Interviewer: The target is a bacterial Killer protein, and the site mixes charged side chains, exposed loop backbone and patches of hydrocarbon. A binder has to cover the greasy parts while giving the polar groups something in return for the water they lose. How does this nanobody approach that?

The target sequence is: MIKSIKHKGLKKLFDSGGKNTRGINPDHEDKLRDQLAALDSATDIADMDLPGWRLHPLKGKDKGRHAIWVSGNWRMTFEFENGDAYVVDYEDYH

The starting nanobody is: ELQLVESGGGLVQAGGSLTVSCAASGSDSVIVGMGWSRQAPGKERELVAEISYVGRAKYADTVKGRFTISRDNAKNTLYLQMNSLKPEDTAMYYCAAILADDSDEAGFSYWGQGTQVTVSG

Here is the predicted structure of the unmutated complex.
Amino acid sequence: MIKSIKHKGLKKLFDSGGKNTRGINPDHEDKLRDQLAALDSATDIADMDLPGWRLHPLKGKDKGRHAIWVSGNWRMTFEFENGDAYVVDYEDYH
Amino acid sequence: ELQLVESGGGLVQAGGSLTVSCAASGSDSVIVGMGWSRQAPGKERELVAEISYVGRAKYADTVKGRFTISRDNAKNTLYLQMNSLKPEDTAMYYCAAILADDSDEAGFSYWGQGTQVTVSG
Repeated sequence: MIKSIKHKGLKKLFDSGGKNTRGINPDHEDKLRDQLAALDSATDIADMDLPGWRLHPLKGKDKGRHAIWVSGNWRMTFEFENGDAYVVDYEDYH
Repeated sequence: ELQLVESGGGLVQAGGSLTVSCAASGSDSVIVGMGWSRQAPGKERELVAEISYVGRAKYADTVKGRFTISRDNAKNTLYLQMNSLKPEDTAMYYCAAILADDSDEAGFSYWGQGTQVTVSG
């Protein structure tokens, strides 16, 4: 289950059941809805390994976090432990 | 720039086995996806197998049960174990990859020069 979301627009999207898109790029709305739903349902990190999502761990200061690809430079990032997701973010990756 | 170098190709009898390898070097970015494609003479290149960073594999129907893809993330090395080889498996085998910092929506962005596998008999 998702336990915390850092990005304000992403949090509004999640808390509204996908209806409040303020602060979200319109081109990303459907993919972010799908990714949030998958993350909330995930029981193992491998559940986030969907085709085209490019699941991978982060390094350095972000060790312990994972990323999935949204579009272009944009990623959803999160910590994942014991079936729960923390500090879910939506980042420009560069 | 990421470089992919295949090795391990050769001549093998039908029913035999062969492992091809791909060494990746030259990038600090995580390699998120890797795969093998092949091209036989007079045919289009086709995807044989692909593997995610966490090890989830997918195979073409023509090789399921005979081929096994694997990767070593510490060494940035990709493998294809080919068993029960058939003459129709004869092709140039290409390593492919996509990096974590790639921004394109296209599939694999990096390709090796290939290693030839020839199955006779």

Designer: With all three binding loops. In CDR1, V32 lies against the target's R54 and H56. In CDR2, S52, V54 and R56 gather around the target's D49, while CDR3 reaches the target's R54, W69 and R75. Numbering is sequential along each chain and follows no antibody scheme. Every structure and binding outcome here comes from computation rather than experiment.

Interviewer: Does S103G in CDR3 strengthen or weaken the complex?

Designer: It weakens it in the prediction, so the starting design remains the current lead. Serine rests against the target's G72. Glycine instead makes a backbone hydrogen bond to the target's R54, and its neighbours rearrange. Some hydrogen bonds are exchanged, the binder's I98 leaves the target's R54, and its E105 leaves the target's W69. A more flexible loop may be settling into a poorer fit.

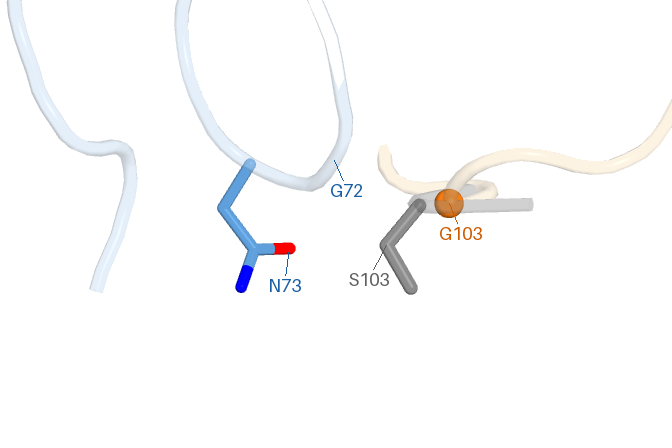
S103G, with the old side chain in gray, the new residue in orange and the target's G72 and N73 in blue. Only one of the repeated predictions is pictured each time, with dashes for its possible hydrogen bonds; the text goes by what most predictions agree on, which may be fewer bonds.

Interviewer: Would the V54L mutant be preferred over the current lead?

Designer: Yes, it is predicted to bind better, and it becomes the lead. Valine at this CDR2 position touches the target's D49 and L55. Leucine keeps both and also reaches A46 in a target helix, so its extra length probably buries more nonpolar surface.

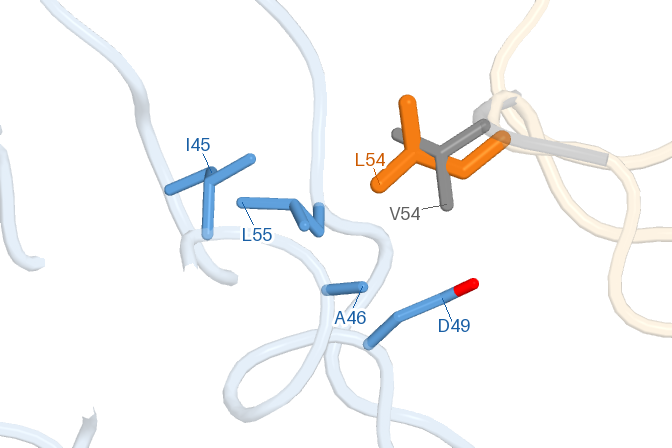
V54L beside the target's I45, A46, D49 and L55.

Interviewer: If R56G goes into CDR2, is the complex more or less stable?

Designer: Far less stable, as modelled, so arginine stays. It forms a salt bridge with the target's D49, hydrogen bonds to that residue's backbone, and lies against both D49 and nearby P51. Glycine has no side chain for these jobs and only grazes D49.

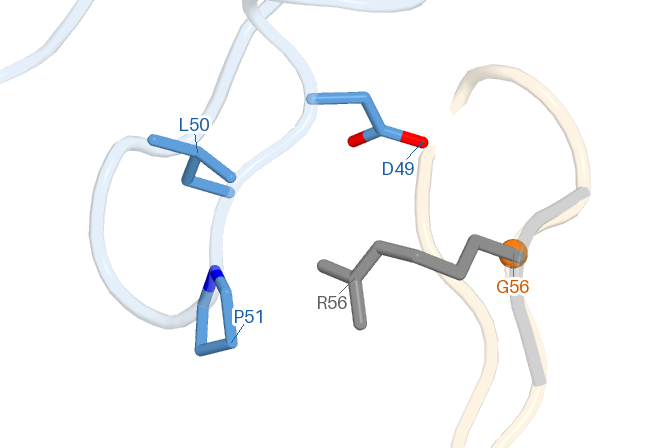
R56G beside the target's D49, L50 and P51.

Interviewer: Suppose the lead acquires G107E. Which way does binding move?

Designer: Upward, by the prediction, and the lead is now V54L+G107E. Neither glycine nor glutamate at this CDR3 position keeps a lasting contact with the target. However, the binder's adjacent A106 gains a backbone hydrogen bond to the target's R54. The benefit may be indirect, with a less flexible residue holding the loop in a useful shape.

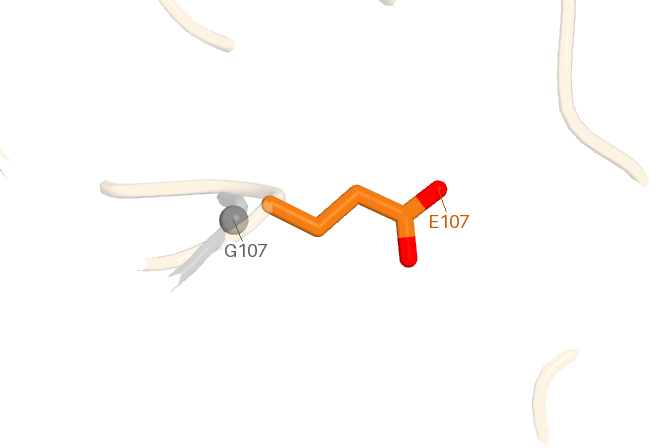
G107E, with no target residue close enough to be drawn.

Interviewer: Is binding gained or reduced with R56M?

Designer: Predicted binding is reduced, and the lead keeps its arginine. Methionine is long but uncharged, and its side chain cannot donate a hydrogen bond. The salt bridge and hydrogen bond to the target's D49 give way to a faint touch, and contact with its P51 disappears. The binder's S103 also loses the target's N73. Length alone does not seem to be enough.

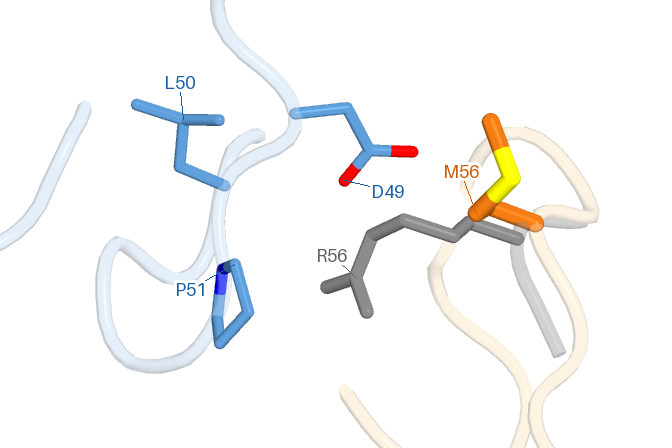
R56M near the target's D49, L50 and P51.

Interviewer: Does D101Y make the complex stronger or weaker?

Designer: Neither, in the calculation, so it is not carried forward. Aspartate at this CDR3 position only brushes the target's R75, whereas tyrosine settles against the target's Y93. That new aromatic contact brings no evident net benefit.

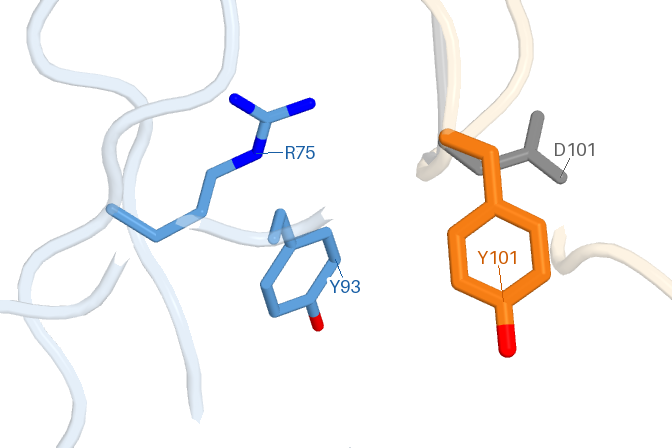
D101Y with the target's R75 and Y93.

Interviewer: Would S103Y be a better choice than the lead for engaging the target?

Designer: No, the lead is expected to bind better and stays in place. Tyrosine meets the target's G72 and N73, just as serine does, so the contacts don't explain the loss. A bulky ring may simply be awkward against this target loop.

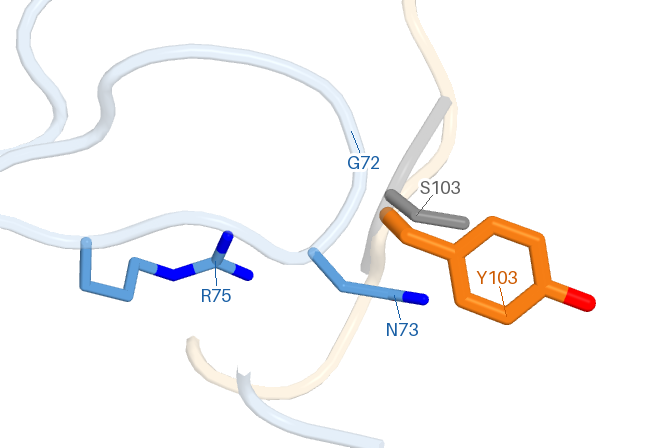
S103Y with the target's G72, N73 and R75.

Interviewer: With L54K in the binder, would the complex be more or less stable?

Designer: Much less stable, according to the model, so leucine is retained. In the current lead it nestles among the target's I45, A46, D49 and L55. Lysine keeps only the D49 contact and forms no salt bridge despite the opposite charge. I infer that this spot rewards covering the hydrophobic patch, which a charged tip does poorly.

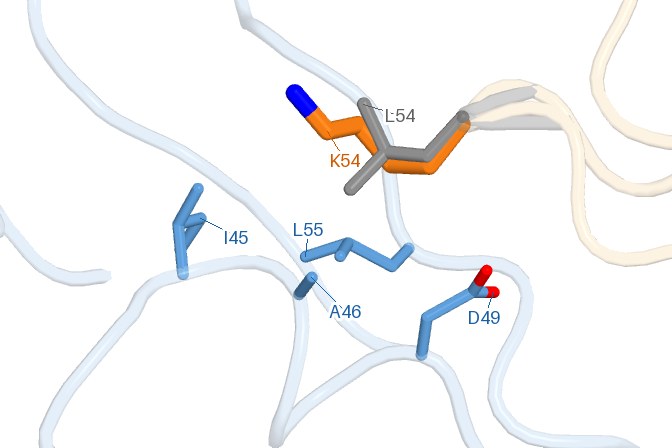
L54K beside the target's I45, A46, D49 and L55.

Interviewer: Where would binding go with V32D in CDR1?

Designer: Sharply downward, in the prediction, and the change is dropped. Valine sits against the target's R54 and H56, but with aspartate the model finds no reliable placement, so there are no new contacts to interpret. An acid near arginine can look attractive, yet stripping water from it may cost more than any pairing repays.

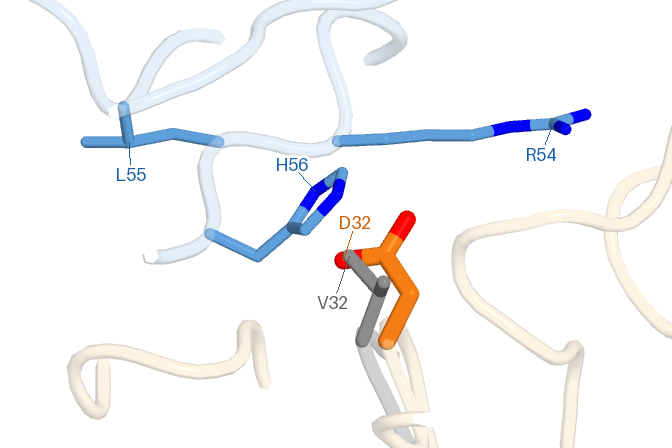
V32D with the target's R54, L55 and H56.

Interviewer: Does R56H add to binding or take from it?

Designer: It takes from the computed binding, so the lead stands. Histidine makes only glancing contact with the target's D49, without arginine's salt bridge, hydrogen bond or contact with the target's P51. It is shorter and mostly neutral at physiological pH. Together with glycine and methionine, it suggests that this position needs both reach and a positively charged hydrogen bond donor.

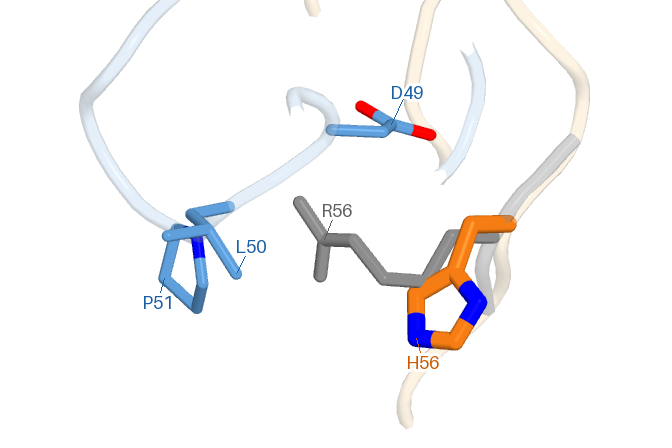
R56H near the target's D49, L50 and P51.

Interviewer: Does E105L in CDR3 strengthen or weaken the complex?

Designer: It strengthens the modelled complex, making the lead V54L+G107E+E105L. Glutamate touches the target's W69 and hydrogen bonds to its S71 and the backbone of its G72. Leucine gives up those bonds, lies against the target's R54, W69 and R75, and bonds to R54 through its own backbone. The binder's A106 now meets W69 too, while its S103 stops resting on the target's G72 and N73, and its D104 loses a backbone bond to R54.

Removing an acid near two arginines may seem odd, but arginine has a hydrocarbon stem. Those stems and the tryptophan ring probably offer leucine a nonpolar seat.

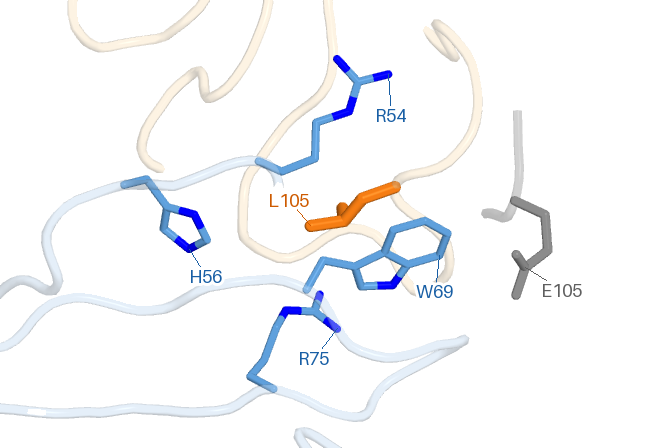
E105L, with the old binder laid onto the new pose, beside the target's R54, H56, W69 and R75.

Interviewer: Would the V32W mutant be preferred over this lead?

Designer: No, the lead is predicted to bind far better and is kept. Valine's fit against the target's R54 and H56 gives way to a complex too uncertain to read. Tryptophan is largely hydrophobic as well, so its much greater size is a plausible cause.

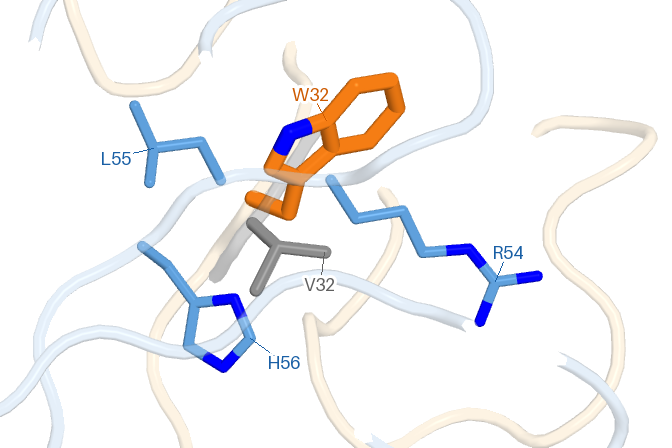
V32W with the target's R54, L55 and H56.

Interviewer: If D28W goes into CDR1, does the complex become more or less stable?

Designer: Far less stable in the calculation, so aspartate remains. Its backbone hydrogen bonds to the target's K59, while tryptophan finds no persistent partner. The binder's S29 takes over the bond to K59, but over in CDR3, A106 loses its backbone bond to the target's R54. The loops may shift, although these contacts don't fully account for so large a drop.

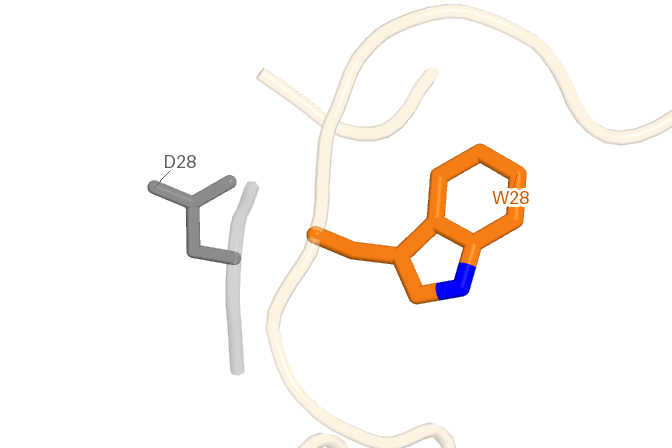
D28W, with no target residue near enough to be shown.

Interviewer: If the lead takes on S103D, which direction does binding move?

Designer: Probably nowhere. Predicted binding stays about level, and serine is kept. In this lead its backbone hydrogen bonds to the backbone of the target's N73. Aspartate preserves that and adds a hydrogen bond to the target's H94, which may only replace one made with water.

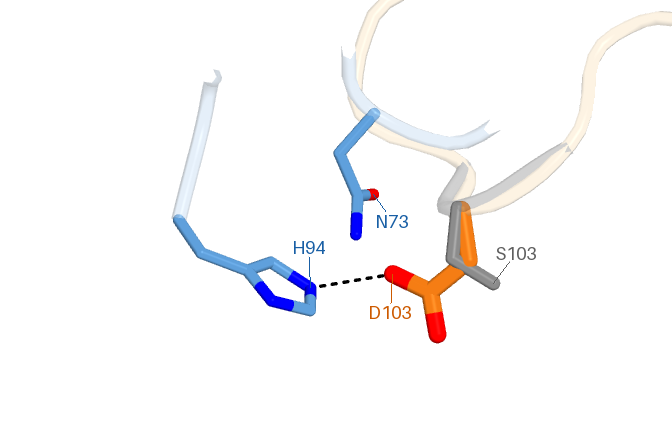
S103D with the target's N73 and H94.

Interviewer: Is binding gained or reduced with V32T?

Designer: Greatly reduced, as computed, so valine stays. Threonine has nearly the same shape and still touches the target's R54 and H56, but it swaps a methyl for a hydroxyl. In CDR3, L105 loses the target's R75, and A106 loses both its backbone bond to the target's R54 and its contact with W69. Taken with aspartate and tryptophan, this suggests a need for a compact, nonpolar residue, perhaps to support the surface that CDR3 uses.

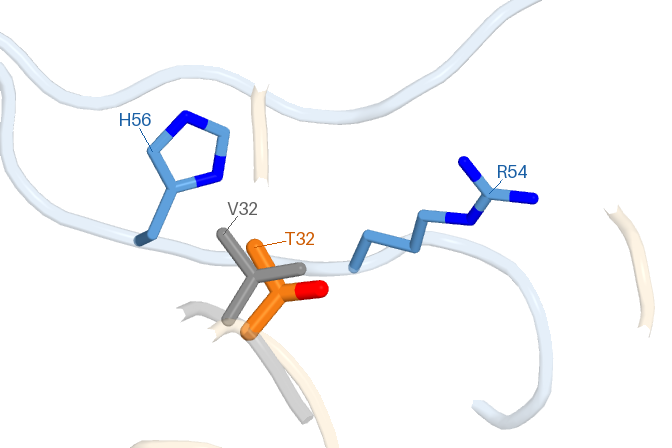
V32T beside the target's R54 and H56.

Interviewer: Does Y53I in CDR2 tighten or loosen the complex?

Designer: It is predicted to loosen it greatly, and the lead is unchanged. Tyrosine rests on the target's P57, whereas isoleucine only skims the target's L55, H56 and P57. Aromatic faces pair well with proline rings, and a shorter, branched chain probably cannot reproduce that fit.

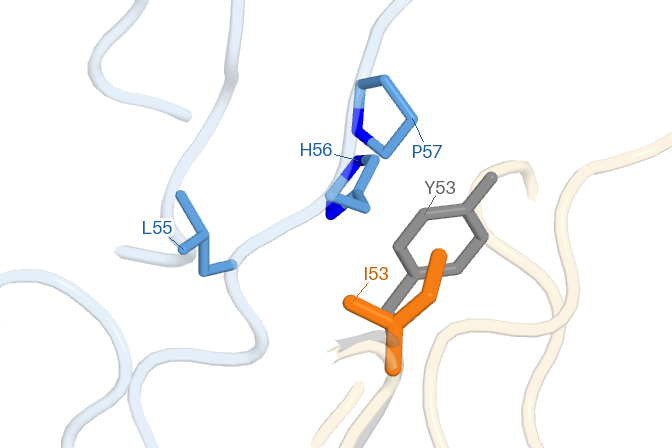
Y53I with the target's L55, H56 and P57.

Interviewer: Which design comes out best overall?

Designer: V54L+G107E+E105L, which has a confidently modelled interface and is predicted to bind far better than the starting nanobody.

Its sequence is: ELQLVESGGGLVQAGGSLTVSCAASGSDSVIVGMGWSRQAPGKERELVAEISYLGRAKYADTVKGRFTISRDNAKNTLYLQMNSLKPEDTAMYYCAAILADDSDLAEFSYWGQGTQVTVSG

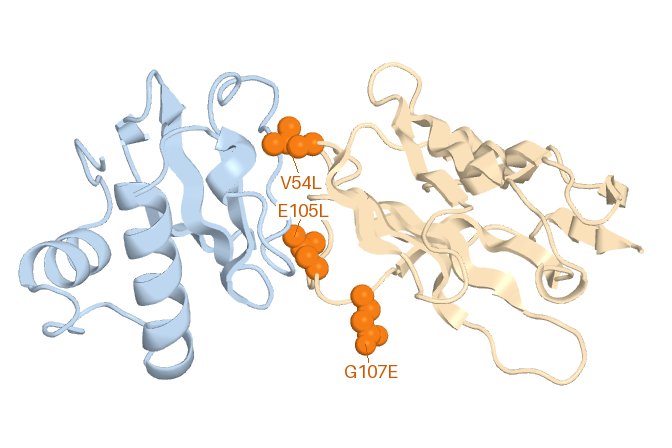
The whole final complex, with the target in pale blue, the binder in pale orange and the side chains of V54L+G107E+E105L as orange spheres.

Interviewer: So what does this target want from a binder?

Designer: In CDR2, the predictions favor an aromatic ring at 53 against the target's P57, leucine at 54 over its A46 and L55, and arginine at 56 paired with its D49. In CDR1, they favor a compact, nonpolar valine at 32 against the target's R54 and H56. In CDR3, they favor leucine at 105 among the target's R54, W69 and R75, with backbone hydrogen bonds to both arginines. Glutamate is preferred to glycine at binder position 107, apparently for loop shape.

On the binder, they argue against polarity or bulk at 32, lysine at 54, isoleucine at 53, giving up R56, tryptophan at 28, and glycine or tyrosine at 103. Extra contacts at 101 or 103 bring no predicted gain. What they favor overall is well-fitted hydrophobic side chains alongside an intact salt bridge and backbone hydrogen bonds.